The target is a peptidyl-prolyl cis-trans isomerase.

Target sequence: MPNPIARFETSAGTFACELFLDRTPITASNVVDLIERGFYDGVHFHRVIRDFMLQFGCPHAKDAKSSRAGTGGPEPASTFTNLATGATMTRDAREGNIPDEFADETSNDVGALSMANTGAPNSGGSQFFINTAHNDFLDHWRDDLSDSRHPVFGKVIEGMDVVRKIEATKTDRNDAPVTPVKMIRATVQR

Starting binder: LSKELEEKVIEVVDENFVKPMKGKLLNYEIEPSKIPNVYIVDFITRTKDSDTGEIKVREWRAKVRLLDDGKFRLRSIFRMGGLPEQ

The two are predicted to dock like this:
């Protein structure tokens, strides 16, 4: 089964990502499900830090000015299909989180997509970031502790120039883009 | 904390995060955490946007761990100051 290709049409342009169904099937399937539900459509990038990463995927960030941006995730207790196994997965009942998936040792290199979290185990949900620098201190597998756990689940394969354009946008003191960067439409080819 | 320990802990943050971000470390405070050999570092950085000259001052929290082989390693970074951590 080939890895899904996600296309992210943003107000700054379009970029495309391979989602690593073959390496992180739970995480990749979760993101595919959210894309197919339209969960990301109309959501803004809420934190952009030059020479570090771009963060996206909080449902509260449908309002570009929300003070709750960064706190949200998937619908609690919602389900999705693990596309590698056919199994039904259920997101946790409180925050909609998914299990951490640490079987793969792909580094947080430039263009890598990784799950955002709160620092607690199994706290990833809908939010992810795109690395714009080599952030290998985020790698869960570098003989390190349980508390830095950002598994890579995809990579940019087209439109890295669009990612760099977003990275360069002017931001406020909370690192939110002054001119909102909107995900107009996310689609995925299974 | 000994002065030597503090210097090693902050060096890890500076070399692995602050300098790669092209920033300057302005200030820091280091405390042991409840987990043995794990240190909490609250620190402030200054960056200058190379295109616009805009100055950004940011507050961060890092965790640094002393490994069994005596090395220190940066384990996590969180952006502080008004937004929830992710």
């Amino acid at each position: 089964m080939p890895n899904p290709i996600a296309r992210f049409e943003t107000s700054a342009g379009t970029f495309a990502c391979e989602l690593f169904l073959d390496r992180t099937p739970i995480t990749a399937s979760n993101v595919v499900d959210l894309i197919e539900r339209g969960f990301y459509d109309g959501v803004h990038f809420h934190r952009v830090i030059r020479d570090f990463m771009l963060q996206f995927g909080c449902p509260h960030a449908k309002d570009a000015k929300s003070s709750r941006a960064g706190t949200g995730g998937p619908e609690p207790a919602s389900t999705f299909t693990n596309l590698a196994t056919g199994a039904t997965m259920t997101r946790d009942a409180r925050e909609g989180n998914i299990p951490d998936e640490f079987a793969d040792e792909t580094s947080n290199d430039v263009g890598a997509l990784s799950m955002a979290n709160t620092g607690a185990p199994n706290s990833g949900g809908s939010q992810f970031f795109i690395n714009t620098a080599h952030n290998d201190f985020l790698d869960h597998w570098r003989d390190d502790l349980s508390d830095s756990r950002h598994p890579v689940f995809g990579k940019v394969i087209e439109g890295m120039d669009v990612v760099r354009k977003i990275e360069a946008t002017k931001t406020d003191r909370n690192d939110a883009p002054v001119t909102p960067v909107k995900m107009i439409r996310a689609t995925v080819q299974r | 904390l000994s002065k030597e320990l503090e210097e090693k802990v902050i060096e890890v943050v500076d070399e692995n995060f602050v300098k790669p971000m092209k920033g300057k470390l302005l200030n820091y405070e280091i405390e042991p955490s409840k987990i043995p050999n794990v240190y909490i570092v609250d620190f402030i950085t200054r960056t200058k946007d190379s295109d616009t000259g805009e100055i950004k001052v940011r507050e961060w929290r890092a965790k640094v761990r002393l490994l069994d082989d005596g090395k220190f390693r940066l384990r996590s970074i969180f952006r502080m100051g008004g937004l929830p951590e992710q």

No binding was measured; all structures and outcomes here are computed predictions.

Arg75Leu counts as a predicted loss for binding against the reference, the best design so far and initially the starting binder. Arg75, on binder strand 4, lies against target Leu145 and hydrogen-bonds through its backbone to target Ser148. Leucine could in principle do both, yet the variant cannot be placed reliably, suggesting that arginine's charge or reach matters.

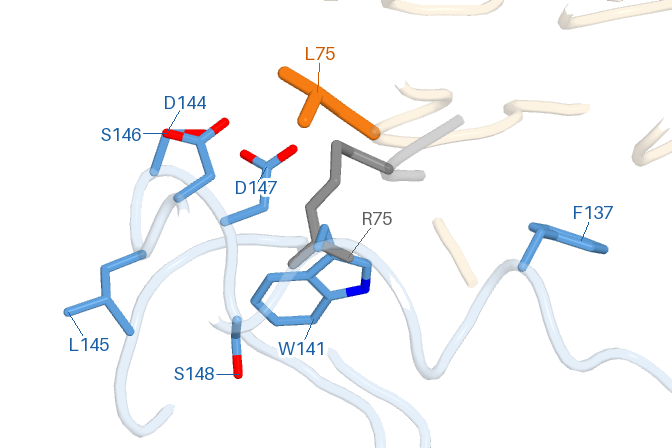
Arg75Leu, with the old side chain gray, the new one orange, and target residues including Leu145 and Ser148 blue. The close-ups each come from a single predicted structure, whose polar contacts are dashed; the text counts only contacts that most of the models share.

Phe17Tyr/Met21Ile/Arg73Tyr sends predicted binding far below the reference. On binder helix 1, Phe17 rests against target Phe52 and Phe137, while Met21 grazes target Ile49 and Asp51. Arg73, on strand 4, brushes target Arg142. The variant's placement is uncertain. Burying a hydroxyl among aromatic rings may be costly, but no substitution is tested alone.

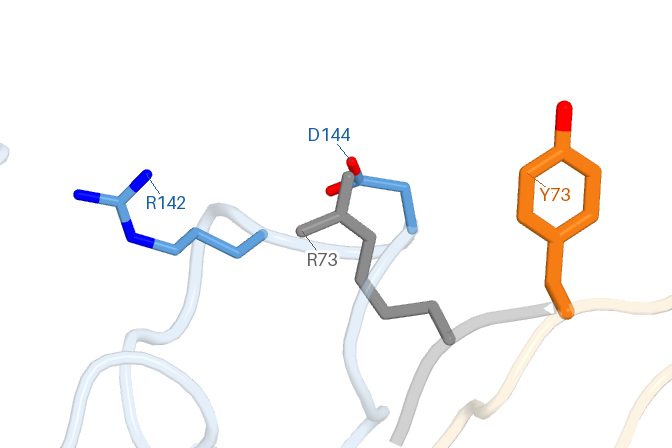
Arg73Tyr with target Arg142 and Asp144.

Relative to the reference, Glu54Gln/Phe78Met is predicted to favor complex formation. Glu54, on binder strand 3, only skims target Lys170 and Thr171; glutamine settles against the lysine and hydrogen-bonds to the threonine's backbone. On strand 4, Phe78 touches target Gly119, whereas methionine finds no lasting partner. The amide, able to donate as well as accept hydrogen bonds, may explain the gain. Both substitutions are carried forward.

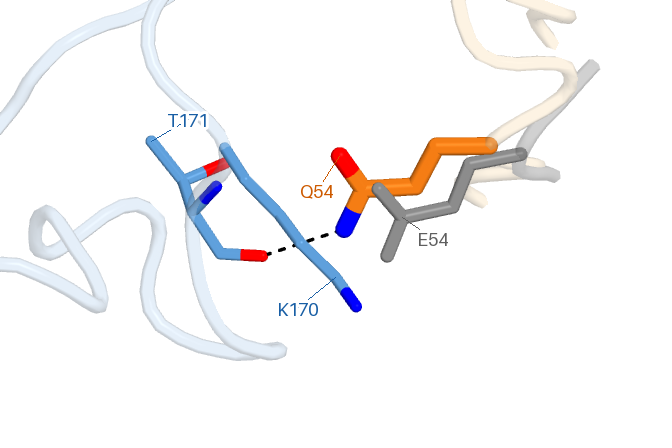
Glu54Gln with target Lys170 and Thr171.

With Arg73Gln/Arg75Thr, the binder is expected to hold the target much less firmly. Gln73 removes a positive charge near target Arg142, but also most of the contact there. In the current reference, binder Arg75 forms a salt bridge with target Asp143, touches target Leu145 and hydrogen-bonds to the backbone of target Phe137. The short, neutral threonine keeps only packing against Asp143, a loss that probably outweighs any relief of repulsion.

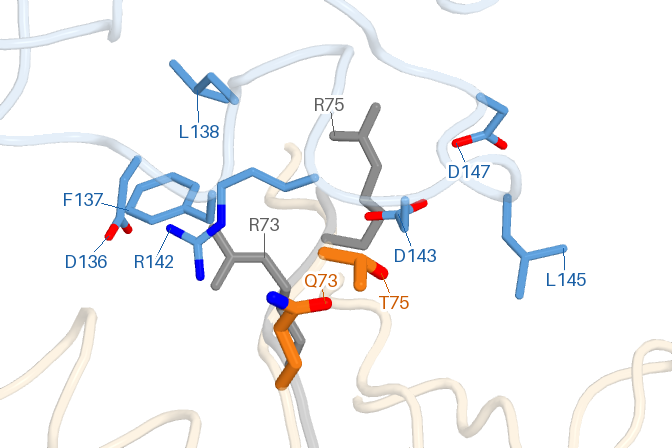
Arg73Gln/Arg75Thr with target Phe137, Arg142, Asp143 and Leu145.

Lys56Glu/Arg75Lys/Arg79Ser rates as a heavy predicted loss. Binder Lys56 and Arg79, on strands 3 and 4, both pair with target Asp175 and hydrogen-bond to the backbone of its loop. Reversing one charge and removing the other plausibly undoes this attachment, although the variant yields no dependable arrangement to inspect.

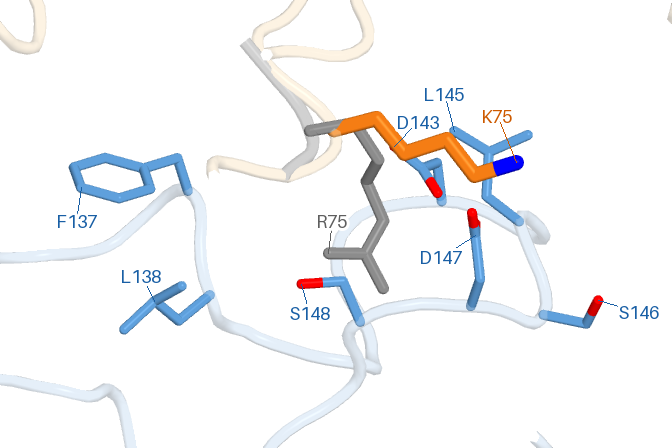
Arg75Lys, overlaid on the reference pose, with target Phe137, Asp143 and Leu145.

Arg79Tyr raises predicted binding above the reference. The binder's arginine lies against target Arg47, hydrogen-bonds to the backbone of target Arg173 and forms a salt bridge with target Asp175. Tyrosine fits against target Arg47, Ile49 and Asp175, hydrogen-bonding to the aspartate. A neutral ring with a polar tip seems to suit this mixed surface better than another positive charge. Tyr79 joins the reference.

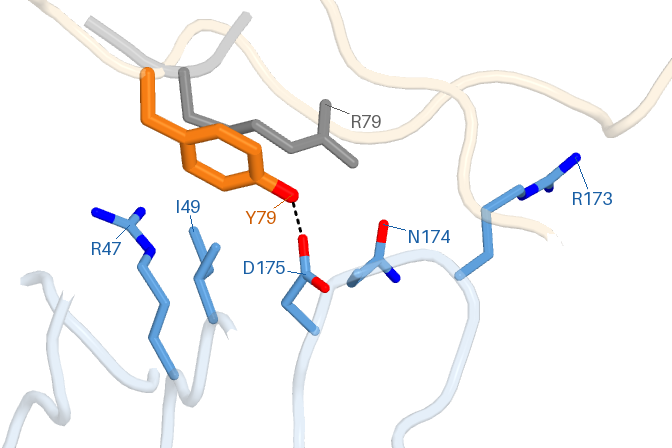
Arg79Tyr with target Arg47, Ile49 and Asp175.

Compared with the reference, Phe17His/Arg58Met/Arg75Lys is predicted to disfavor complex formation strongly. Histidine brings polarity to the binder position facing target Phe52 and Phe137. Methionine cannot keep the salt bridge from Arg58, on strand 3, to target Asp175, and Lys75 retains charge but offers less reach toward target Asp143. Any of these could contribute, since the new contacts are unresolved.

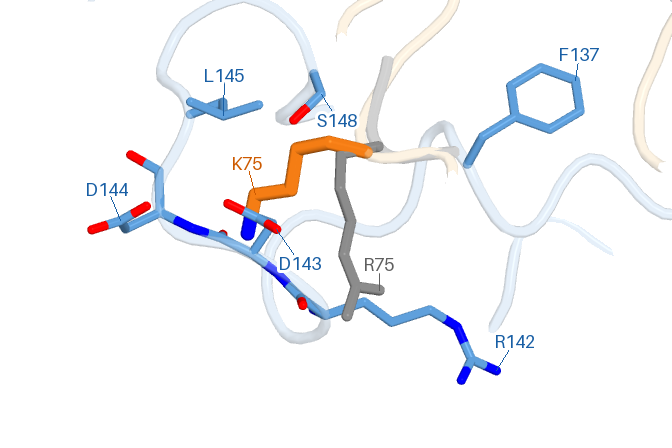
Arg75Lys, superimposed on the reference pose, with target Asp143, Leu145 and Ser148.

With Phe17Pro, the modelled binder holds the target far less firmly and takes up no reliable position. Proline removes the ring that meets target Phe52 and Phe137 and, lacking a backbone amide hydrogen, may also distort helix 1. Lost packing and damaged structure cannot be told apart here.

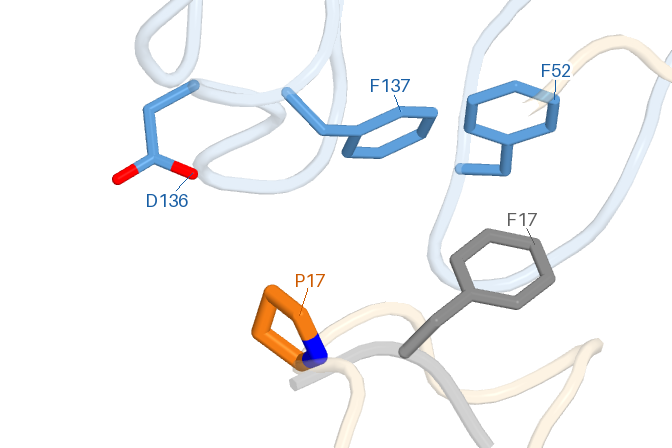
Phe17Pro with target Phe52, Asp136 and Phe137.

Gln54Glu/Tyr79Leu/Gly82Thr amounts to a large predicted loss. Binder Glu54 gives up the hydrogen bond to target Thr171, and Leu79 keeps target Arg47 but loses Ile49 and Asp175. Binder Arg58 and Trp60 also lose packing against target Asp175 and Ile49, respectively. Thr82, on strand 4, gains hydrogen bonds to target Asn174 and the backbone of target Arg173, apparently too little to compensate.

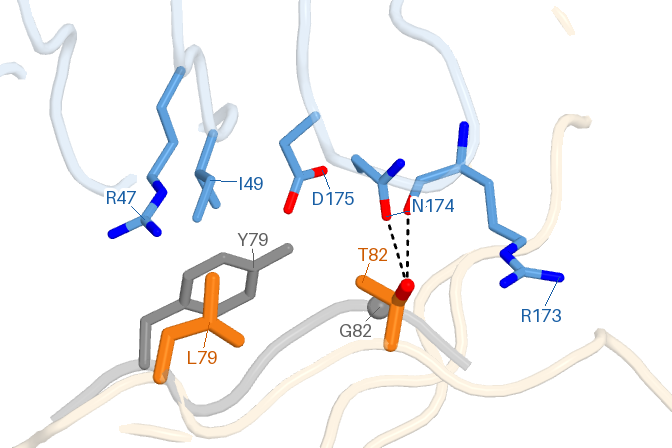
Tyr79Leu/Gly82Thr with target Arg47, Ile49, Arg173, Asn174 and Asp175.

Lys22Trp/Pro84Lys takes predicted binding sharply down from the reference. Both sites lie in binder loops. Trp22 trades a salt bridge with target Asp51 for contact with target Ile49 and Phe52. Where Pro84 grazes target Arg173, Lys84 reaches another patch, including target Asn97, Asn117 and Gln127. The binder shifts, and its Phe17, Gln54 and Arg58 lose packing against target Phe52, Lys170 and Asp175, respectively. The new contacts seem a poor exchange for the old.

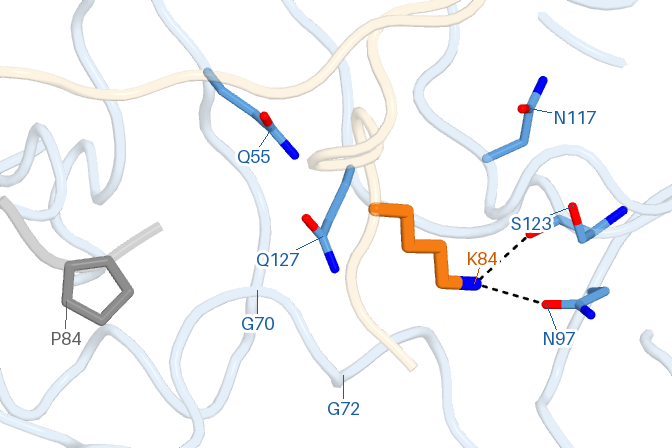
Pro84Lys, with the old binder laid onto the new pose, near target Asn97, Asn117 and Gln127.

Relative to the reference, Arg75Leu/Ile77Glu/Pro84Leu is computed to disfavor complex formation greatly, leaving no trustworthy geometry. Binder Leu75 cannot form a salt bridge with target Asp143, and Glu77 puts a charge where strand 4 presents isoleucine to target Phe137. Both are plausible liabilities, while the effect of binder Leu84 is unclear.

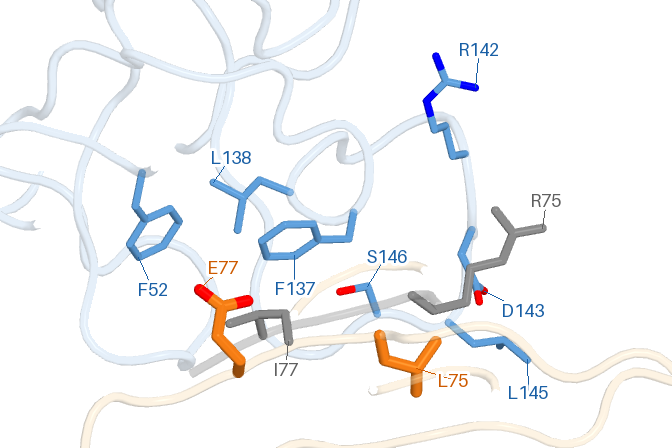
Arg75Leu/Ile77Glu with target Phe137, Asp143 and Leu145.

With Asp51Lys/Trp60Met/Tyr79Gly, the binder's predicted hold is much weaker. Its loop residue Asp51 pairs with target Arg50, which lysine would be expected to repel. The other substitutions remove the rings of Trp60, on strand 3 against target Ile49 and Phe52, and of Tyr79. The variant cannot be positioned with confidence, and the causes remain entangled.

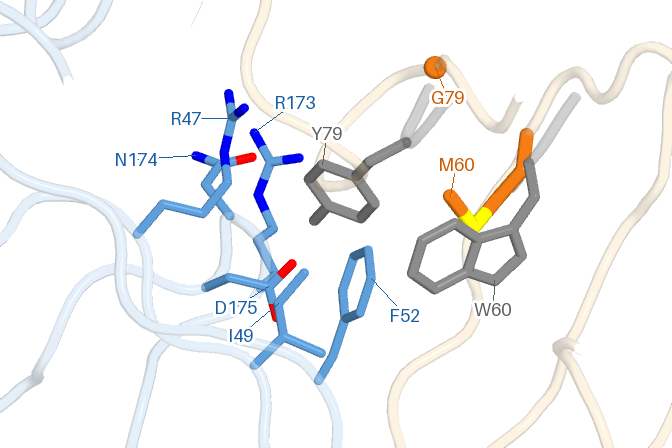
Trp60Met/Tyr79Gly with target Arg47, Ile49, Phe52 and Asp175.

Ser50Lys/Gly53Glu/Ser76Gly counts as a predicted win for binding. On binder strand 4, Ser76 makes only glancing contacts, whereas Gly76 forms a backbone-to-backbone hydrogen bond with target Phe137, perhaps because losing the side chain allows a closer approach. Binder Lys50, in a loop, gains contact with target Arg50 despite their like charges; position 53 has no steady partner before or after. At target Asp51, packing by binder Met21 replaces the salt bridge from binder Lys22. Credit cannot be apportioned, and all three substitutions are kept.

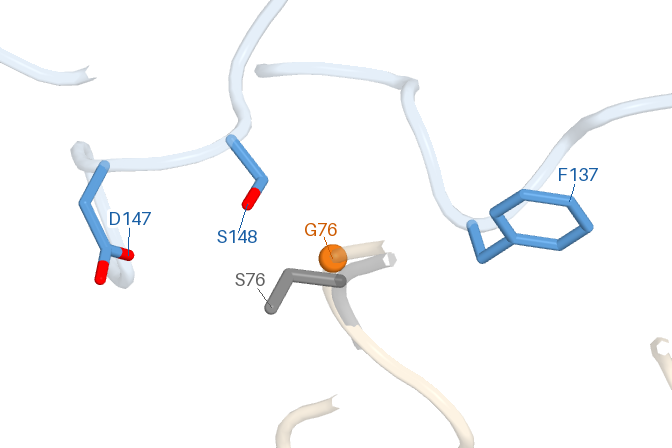
Ser76Gly with target Phe137, Asp147 and Ser148.

Arg58Lys/Gly76Met/Pro84Asp puts predicted binding far below the reference. Binder Met76 may crowd the backbone contact with target Phe137, and Lys58 may engage target Asp175 less well than arginine does. Binder Asp84 could in principle attract target Arg173, which the proline touches, but the complex is too uncertain to tell.

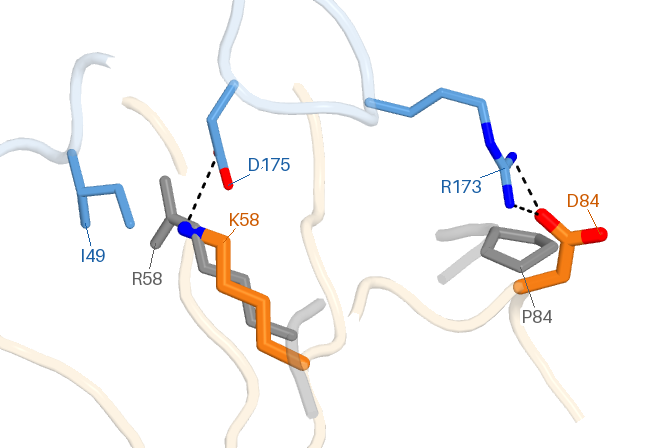
Arg58Lys/Pro84Asp with target Ile49, Arg173 and Asp175.

Against the reference, Asn16Ser/Ala62Gly/Pro84Glu is predicted to favor complex formation. Binder Glu84 preserves the contact with target Arg173 and adds a salt bridge. Position 16, on helix 1, still only brushes target Phe137, and position 62, on strand 3, still lacks a steady contact. Binder Arg75 loses its packing against target Leu145. The new charge pair is the likeliest explanation, though it is not isolated, and all three substitutions are retained.

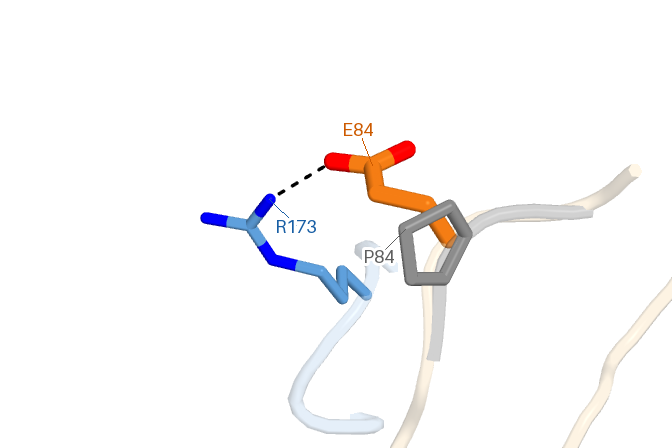
Pro84Glu with target Arg173.

This variant is the best overall, with predicted binding far better than at the start: LSKELEEKVIEVVDESFVKPMKGKLLNYEIEPSKIPNVYIVDFITRTKDKDTEQIKVREWRGKVRLLDDGKFRLRGIMYMGGLEEQ

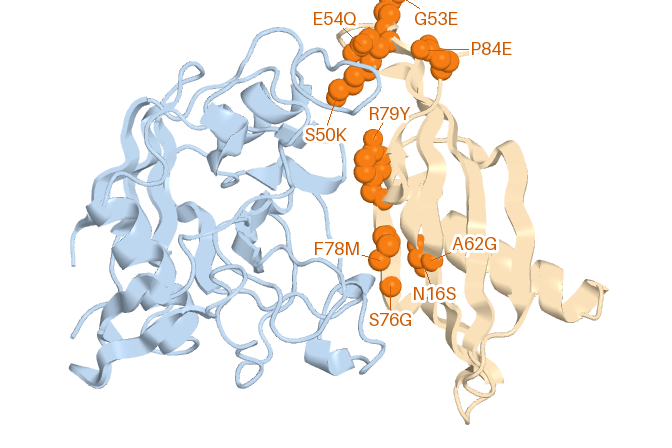
The final complex, with the target pale blue, the binder pale orange, and side chains that differ from the start as orange spheres.

The predictions favor a binder that covers target Ile49, Phe52 and Phe137 with aromatic or aliphatic side chains, here Phe17, Trp60, Leu74 and Ile77. Single substitutions support phenylalanine over proline at binder position 17, arginine over leucine at 75, and tyrosine over arginine at 79.

Around this center, they favor complementary charges: binder Lys56 and Arg58 for target Asp175, binder Arg65 and Arg75 for target Asp143, binder Lys63 for target Asp147, and binder Asp49 and Asp51 for target Arg50. Combined substitutions suggest, less directly, an amide at binder position 54, glycine at 76, and glutamate at 84 facing target Arg173. The changes to avoid appear to be adding polarity or proline at the hydrophobic contacts, stripping away aromatic rings, removing the charges that face target Asp143 and Asp175, and gaining peripheral contacts that pull the binder off its central ones.